The target is formate dehydrogenase subunit delta from Spongiibacteraceae.

Target sequence: MTNVTTNTLDSAEHLVRMANSIAENLRHGASSDSDAAQQVAHHLRRFWAGSMKTQLKQYVLAGGQGLSDVARQAIDLIG

Starting antibody Fv, numbered sequentially along the heavy (H:) and light (L:) chains, whose prefixes distinguish its residues from the target's: VH: EVQLQQSGTVLARPGASVKMSCEASGYGIASDMIHWVKQRPGQGLEWIGAINLIDLETSYIQKFKGKAKLTAVTSTTSVYMELSSLTNEDSAVYYCTLESHRTLSIYWGQGTLVTVSA VL: EIVLTQSPVTLSVTPGDSVSLSCRASRDVSSFVHWFQQTSHESPRLLIKYAKILDSGIPSRFSGSGSGTDFTLSINSVETEDFGMYFCQQIHDSPDTFGGGTKLEIK

The two are predicted to dock like this:
């Protein structure tokens, strides 16, 4: 990393928190984790800027620590 | 609680353009979508297009490409729709709606009546 | 463009009857369908989001079901305030098309 000023985890932390919150909110209306992941993926494609989606995909490629199972599945679905 | 306030009734002549506004208020609307919907008297709802408030990306149904133009200011509290080359078929109520990324609810403005007559 | 076909076009009922309104999509839209009600001279309002989820403040006599291409809005024991137009909308893919509507009217 550039040492202490930035790293992938720090720069993506708010996106991770947002994705997890969306996943939690949508889970209560879903029939399964797979269904919830589809809804989260739809939400990300619909509402998130392209740069935000790109950052989160890069974060997952770097390990994706802190993402819930549903959020991670959704990120895999958005391609 | 999200509220949408639309601009007032427009009387226009064929061939003219009209620009109408939709002002959204409420907490956390910066990532929301604003949609525009047409309804002719006694008719159903017709989706025109949408603008995403975070990046100002627009989309339109084919019928309204080149006919409707959606814009917003940088603060994203006001959006506009301009309709060009008006004909009698454009006489309708035009609604703006807000699709909330937080609640996943849809909020409707009160509508703007556009009347096109010679 | 995804076409939504609503049926019946008009449904005449007596208050207290239970009814079902149909919305059929021209291709798979998963659960990404909303239902709106429009009573005379007012803006539409959201009833059901994502096929099955009742919006806040909507009476429990309304319910939604379906996935894929076939969706149903049900009203258990119609009340006088329920008469008006009902529209489905898909939000699976842009453009976010509406169905043609079902008019619920008093018999």

All structures and outcomes here are computed predictions, not measurements.

## Mutant 1

The edits were H:methionine 33 to phenylalanine, H:glutamate 99 to threonine and L:aspartate 96 to glutamine. H:Met33 and H:Glu99 had packed against the target's Phe47, and both acids formed salt bridges with Arg46. For binding, the combination was predicted to be detrimental. No reliable pose emerged, plausibly because Arg46 had lost both countercharges.

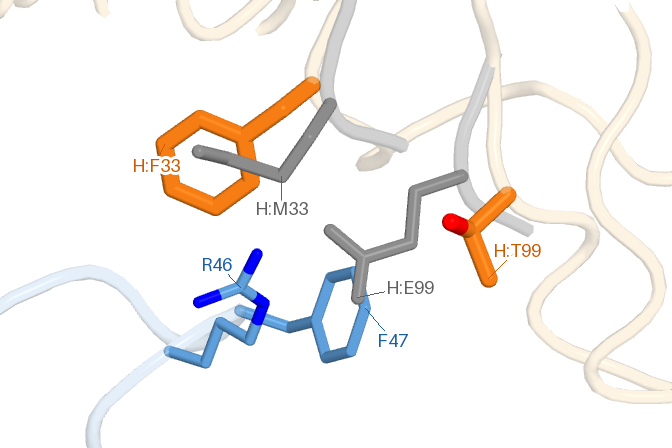
H:methionine 33 to phenylalanine and H:glutamate 99 to threonine, overlaid on the earlier pose near Arg46 and Phe47, with old side chains gray, new ones orange and target residues blue. Throughout, dashed lines are the polar contacts of just the one model drawn; some don't hold up in repeat predictions, and the text doesn't count them.

## Mutant 2

H:glutamate 99 to aspartate and L:aspartate 96 to phenylalanine altered the same partners of Arg46. The predicted effect was weaker binding than the starting design's. H:Asp99 only grazed Phe47, while L:Phe96 packed against it. Both salt bridges vanished, as did L:Ile91's hold on Arg46, and new contacts with Trp48 apparently could not compensate.

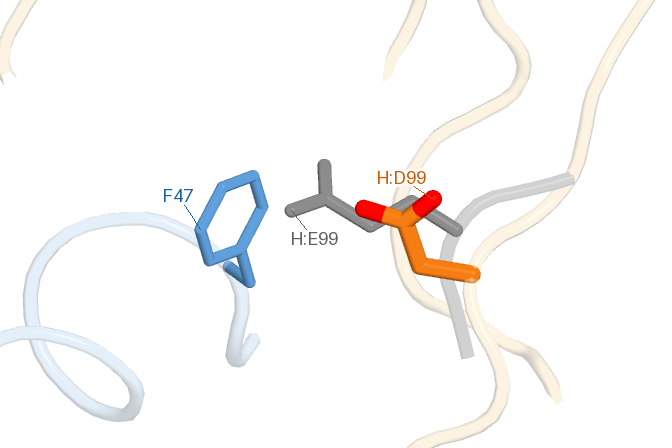
H:glutamate 99 to aspartate beside Phe47, with the old binder overlaid on the new pose.

## Mutant 3

This mutant combined H:histidine 101 to serine, L:phenylalanine 32 to leucine and L:isoleucine 53 to methionine. The old residues had, respectively, packed on Phe47, rested against Gln39 and His42, and brushed Gly29. The edits were predicted to favor complex formation, and this became the best design so far.

H:Ser101 kept Phe47, L:Leu32 kept His42, and L:Met53 settled against Gly29, although a few contacts were lost. A flexible methionine may suit the exposed helix surface at a glycine, but no edit was tested alone.

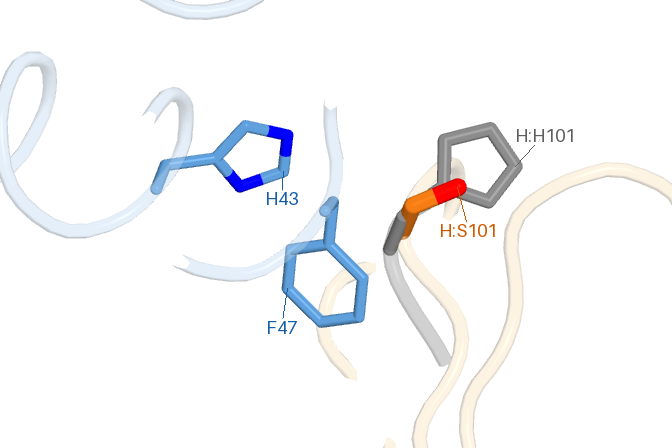
H:histidine 101 to serine near His43 and Phe47.

## Mutant 4

H:glutamate 99 to aspartate, at the salt bridge to Arg46, came with L:serine 30 to leucine, which replaced a glancing contact with Gln38. In the prediction, the pair was neutral for binding, and it was not kept. H:Asp99 retained both the bridge and the Phe47 packing, and L:Leu30 still only skimmed Gln38. The shorter acid could apparently serve here, with L:Asp96 in place.

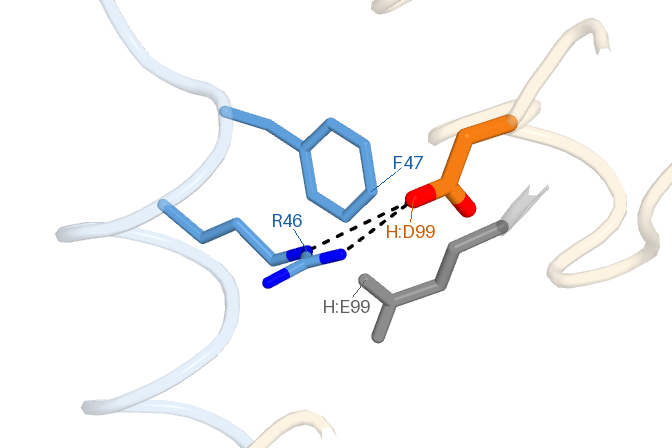
H:glutamate 99 to aspartate beside Arg46 and Phe47.

## Mutant 5

The edits were H:leucine 104 to glycine, L:leucine 32 to lysine and L:tyrosine 50 to glycine. H:Leu104 and L:Tyr50 had covered Leu26, while L:Leu32 lay against His42. Modelled binding was weaker than for mutant 3. Neither glycine held a steady contact, and the pose shifted, though L:Lys32 still reached His42. Uncovering the hydrophobic Leu26 was a likely cost.

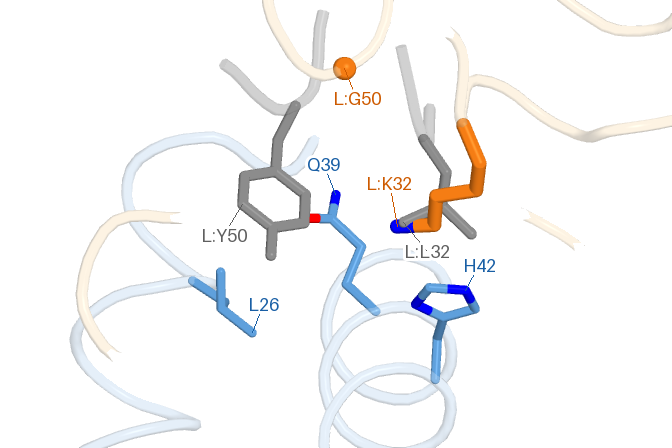
L:leucine 32 to lysine and L:tyrosine 50 to glycine near Leu26, Gln39 and His42.

## Mutant 6

L:methionine 53 to aspartate replaced the side chain against Gly29, and L:aspartate 96 to glycine removed a partner of Arg46. Together they were predicted to strongly disfavor complex formation. The model found no dependable pose. Losing the salt bridge could explain this, as could putting a charge where methionine had packed.

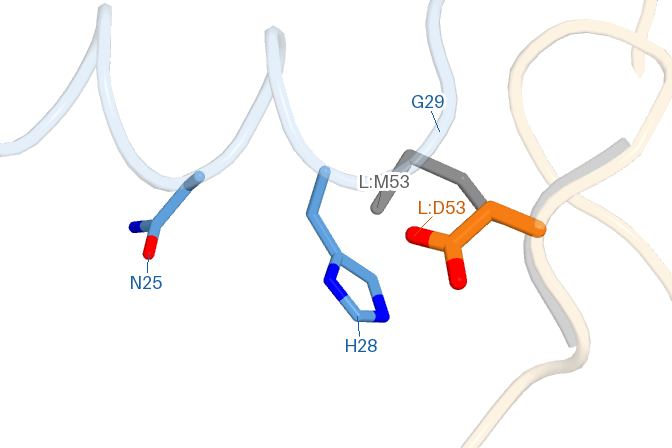
L:methionine 53 to aspartate near Asn25, His28 and Gly29, with the mutant overlaid on the earlier pose.

## Mutant 7

H:serine 101 to threonine and L:leucine 32 to tyrosine changed the residues resting on Phe47 and His42, respectively. Their computed effect on binding was severely detrimental. H:Thr101 left Phe47 and only brushed Met18, Ile22, His43 and Trp48. L:Tyr32 packed on Gln39 and His42 and hydrogen-bonded to the Gln38 backbone. With further hydrogen bonds gained elsewhere, the contacts did not explain so large a drop.

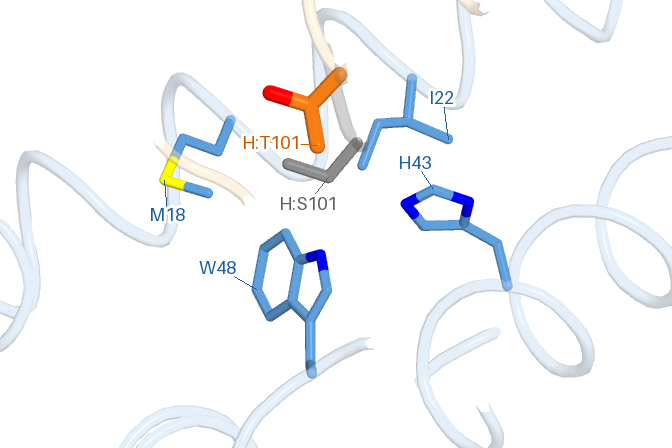
H:serine 101 to threonine among Met18, Ile22, His43 and Trp48, with the old binder overlaid on the new pose.

## Mutant 8

Here the edits were H:glutamate 99 to aspartate, H:serine 101 to histidine and L:serine 94 to threonine. H:Glu99 had engaged Arg46 and Phe47, H:Ser101 had touched Phe47, and L:Ser94 had no steady partner. Binding was expected to become much weaker.

H:Asp99 kept its contacts and L:Thr94 stayed clear of the target, but H:His101 lay against Met18 and His43 instead of Phe47. Since the aspartate had been tolerated in mutant 4 and the histidine was original, the combination or the threonine may have been responsible.

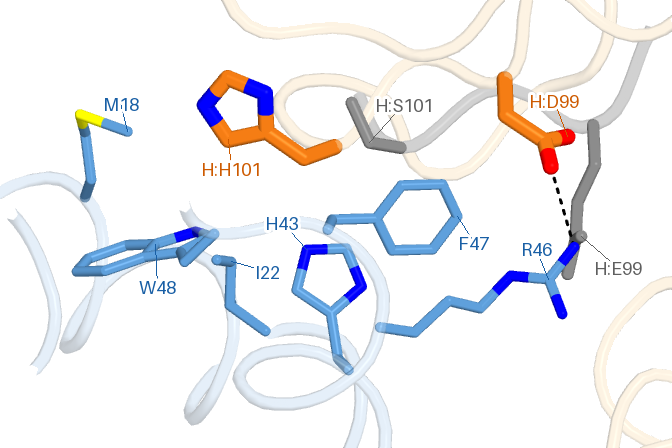
H:serine 101 to histidine and H:glutamate 99 to aspartate near Met18, His43, Arg46 and Phe47.

## Mutant 9

H:histidine 35 to threonine, H:glutamate 99 to tyrosine and L:aspartate 96 to tyrosine all involved Arg46, which the histidine had grazed and the acids had bridged. The prediction was that they heavily disfavored the complex. The pose moved, H:Thr35 lost touch, and both tyrosines packed on Phe47, with H:Tyr99 also meeting His43. Aromatic packing seemed a poor substitute for charge pairing.

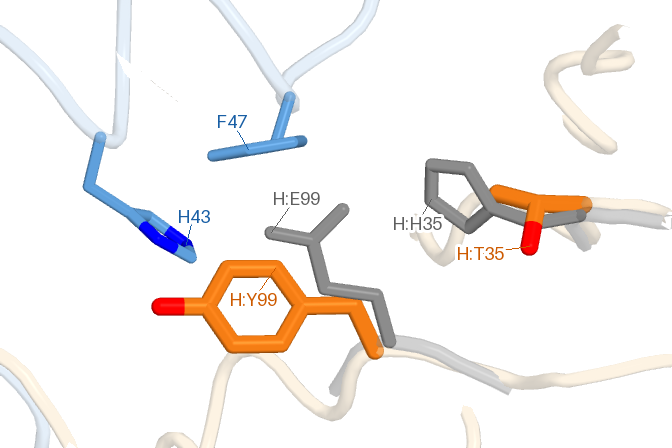
H:glutamate 99 to tyrosine and H:histidine 35 to threonine near His43 and Phe47, with the old binder overlaid on the new pose.

## Mutant 10

The edits were H:serine 31 to phenylalanine, H:methionine 33 to valine and L:histidine 92 to threonine. H:Met33 had packed on Arg46 and Phe47, while the serine skimmed Phe47 and the histidine His42. As far as predicted binding went, the set was neutral, and mutant 3 stayed the best design so far.

H:Phe31 reached Met18 and Met52, L:Thr92 remained marginal, and L:Asp93 gained a salt bridge with Arg45. H:Val33 held only Phe47, however, and L:Tyr50 left Leu26, so gains and losses may have cancelled.

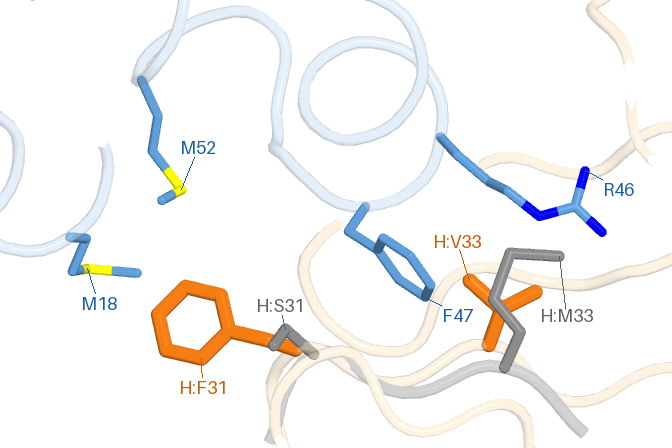
H:serine 31 to phenylalanine and H:methionine 33 to valine near Met18, Arg46, Phe47 and Met52.

## Mutant 11

This mutant carried H:arginine 102 to tyrosine, L:isoleucine 91 to leucine and L:histidine 92 to glutamate. L:Ile91 had packed on His42 and Arg46, with a backbone hydrogen bond to His42; H:Arg102 had brushed Asn25, and L:His92 had brushed His42. Predicted binding fell sharply.

L:Leu91 kept the hydrogen bond but lost the packing, suggesting that isoleucine's branching fitted this spot better. H:Tyr102 made no lasting contact, and L:Glu92 stayed peripheral.

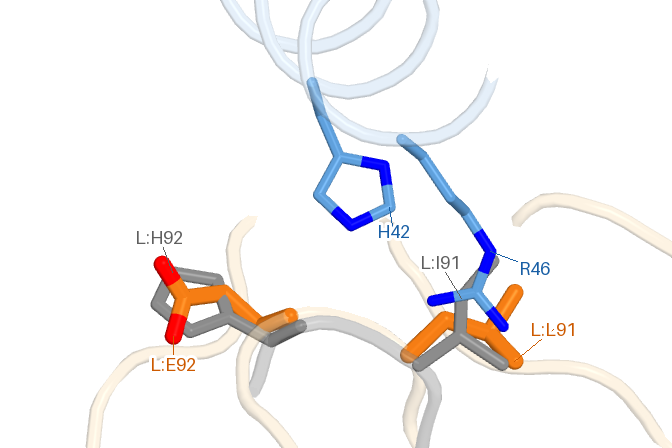
L:isoleucine 91 to leucine and L:histidine 92 to glutamate near His42 and Arg46.

## Mutant 12

H:serine 101 to aspartate came with L:serine 30 to threonine and L:serine 31 to asparagine. The first serine had packed on Phe47, and the others had lightly touched Gln38 and Gln39, respectively. The model had these edits disfavoring complex formation.

H:Asp101 kept Phe47 and added hydrogen bonding to His43, L:Thr30 lost contact, and L:Asn31 still grazed Gln39. The contacts gave no clear reason, though partly burying a carboxylate can be costly.

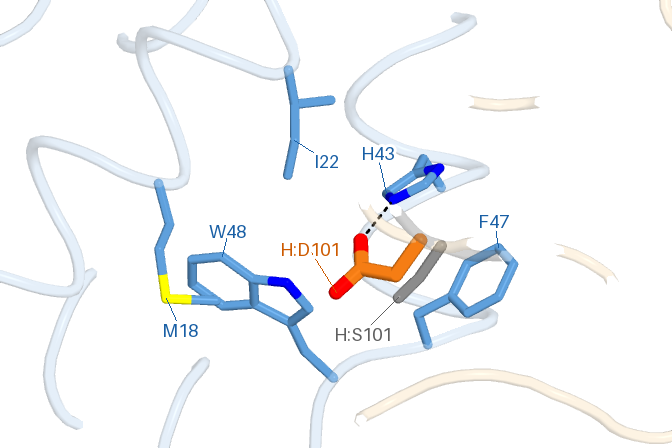
H:serine 101 to aspartate near Ile22, His43, Phe47 and Trp48.

## Mutant 13

The edits were H:serine 31 to valine, H:arginine 102 to lysine and L:isoleucine 91 to leucine. The first two sites had skimmed Phe47 and Asn25, respectively, while L:Ile91 packed on His42 and Arg46. The set was predicted to be detrimental to binding. H:Val31 gained packing on Phe47 and Trp48, and H:Lys102 stayed marginal. L:Leu91 again kept only its backbone hydrogen bond, making it the leading suspect.

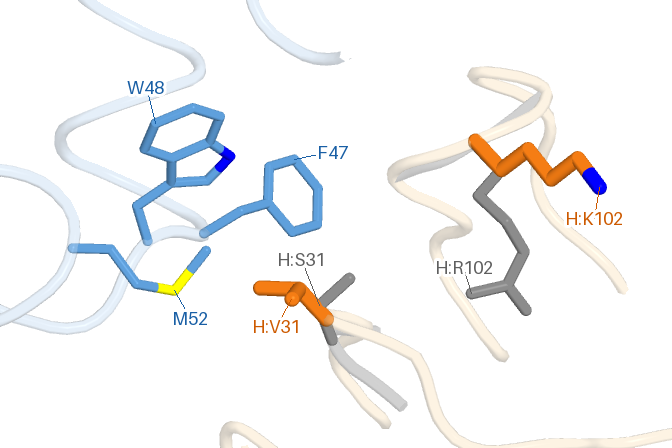
H:serine 31 to valine and H:arginine 102 to lysine, shown with Phe47, Trp48 and Met52.

## Mutant 14

H:methionine 33 to proline and L:isoleucine 91 to asparagine replaced residues that had flanked Arg46 and also packed on Phe47 and His42, respectively. The expected result was far weaker binding. No pose could be trusted. Proline may have distorted the backbone, and polar asparagine probably could not reproduce isoleucine's packing.

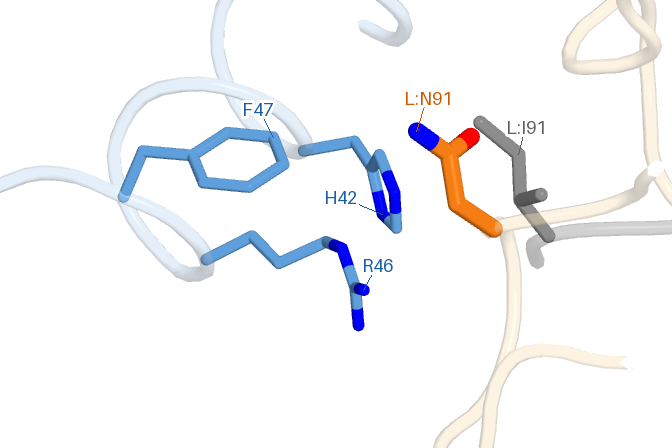
L:isoleucine 91 to asparagine near His42, Arg46 and Phe47.

## Mutant 15

H:isoleucine 54 to leucine and L:serine 31 to threonine changed residues that had only just reached Ala49 and Gln39, respectively. The pair was predicted to favor complex formation, and it replaced mutant 3 as the best design so far.

H:Leu54 packed on Ala49, while L:Thr31 packed on Asp35 and hydrogen-bonded to Gln39. Nearby, L:Ser30 formed a hydrogen bond with Gln38, and L:Leu32 and L:Tyr50 closed onto Gln39. These conservative edits seemed to tighten both edges of the interface, with threonine adding a methyl group while keeping the hydroxyl.

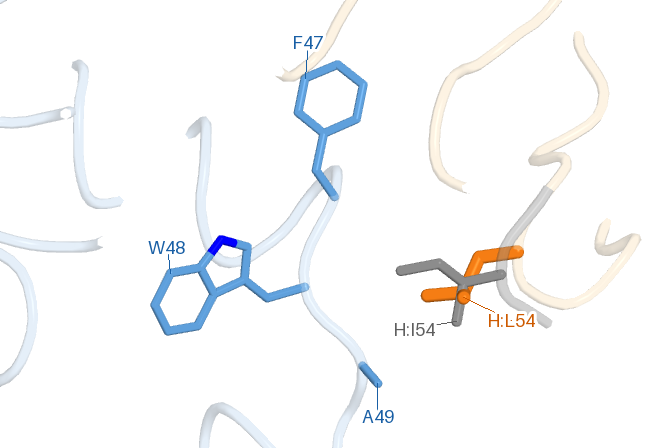
H:isoleucine 54 to leucine near Phe47, Trp48 and Ala49.

## Mutant 16

The edits were H:leucine 104 to tryptophan and L:leucine 32 to tyrosine. H:Leu104 had lain against Asn25 and Leu26, and L:Leu32 against Gln39 and His42. Relative to mutant 15, the computed effect on binding was highly detrimental.

H:Trp104 packed on Leu26, His43 and Phe47 and hydrogen-bonded to His43, and L:Tyr32 kept leucine's partners. However, H:Met33 and H:Asn52 lost Arg46, and L:Ser30 lost its bond to Gln38. The added bulk may have disturbed the fit, and L:Tyr32 had also featured in mutant 7's large drop.

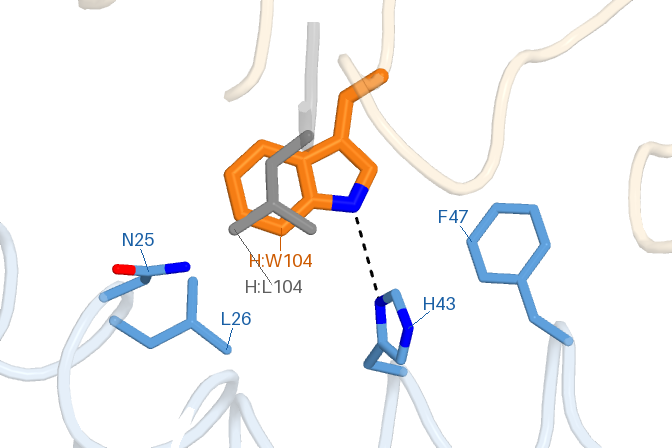
H:leucine 104 to tryptophan among Asn25, Leu26, His43 and Phe47.

## Mutant 17

H:serine 101 to histidine changed a residue on Phe47, and H:leucine 104 to tyrosine changed one on Asn25 and Leu26. Predicted binding grew stronger than mutant 15's, and both edits were kept.

Unlike in mutant 8, H:His101 stayed on Phe47. H:Tyr104 retained leucine's packing, reached His43 and hydrogen-bonded to Asn25, although L:Ser30 lost its bond to Gln38. Tyrosine's ring and hydroxyl seemed to suit this partly hydrophobic, partly polar patch, but its contribution was not isolated.

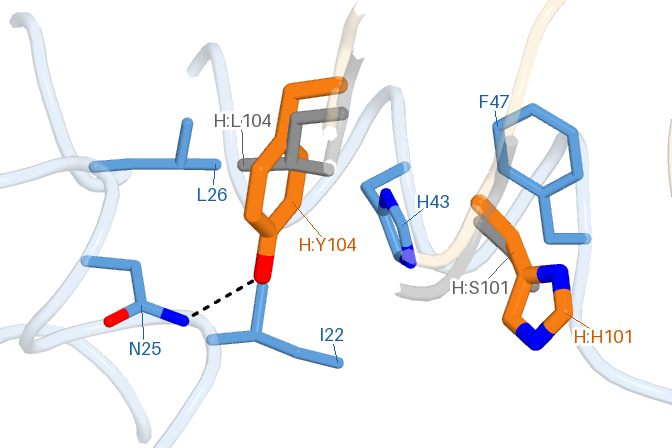
H:leucine 104 to tyrosine and H:serine 101 to histidine near Asn25, Leu26, His43 and Phe47.

## The resulting design

Mutant 17 was the best overall, with a confidently modelled interface and much stronger predicted binding than the start. It carried H:Leu54, H:Tyr104, L:Thr31, L:Leu32 and L:Met53, while H:101 had returned to histidine.

Final sequence: VH: EVQLQQSGTVLARPGASVKMSCEASGYGIASDMIHWVKQRPGQGLEWIGAINLLDLETSYIQKFKGKAKLTAVTSTTSVYMELSSLTNEDSAVYYCTLESHRTYSIYWGQGTLVTVSA VL: EIVLTQSPVTLSVTPGDSVSLSCRASRDVSTLVHWFQQTSHESPRLLIKYAKMLDSGIPSRFSGSGSGTDFTLSINSVETEDFGMYFCQQIHDSPDTFGGGTKLEIK

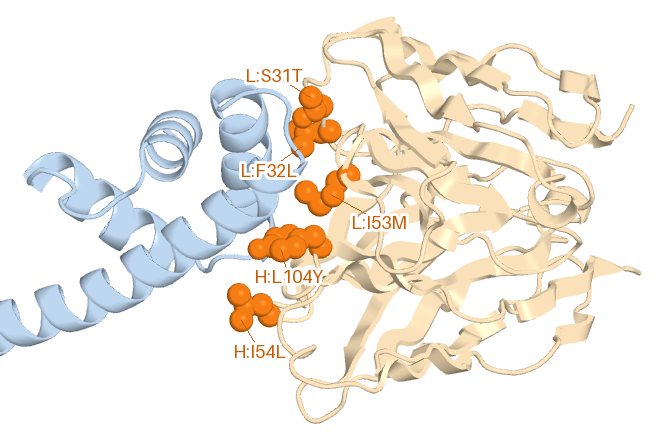
The final complex, with the target pale blue, the binder pale orange and side chains that differ from the start as orange spheres.

## What the predictions favored

Because edits always came in groups, preferences at single positions remain inferences. At the center, the predictions favored acids at H:99 and L:96 to pair with Arg46, with H:Asn52 bonding to its backbone. Around them, they favored methionine at H:33 and histidine or serine at H:101 against Phe47, and isoleucine at L:91 against His42.

Further out, they favored tyrosine at H:104 across Asn25, Leu26 and His43, with L:Tyr50 and L:Met53 also covering Leu26. Leucine suited both H:54, against Ala49, and L:32, against Gln39 and His42, while threonine at L:31 supplied a small hydrogen-bonding partner for Gln39.

The predictions argued against replacing L:Asp96 or L:Ile91, removing the charge at H:99, or stripping the side chains over Leu26. Tyrosine at L:32, tryptophan at H:104, and phenylalanine or proline at H:33 appeared only in poorer designs. Extra contacts were no guarantee of improvement, and the predicted gains came from modest edits that left the salt bridges to Arg46 intact.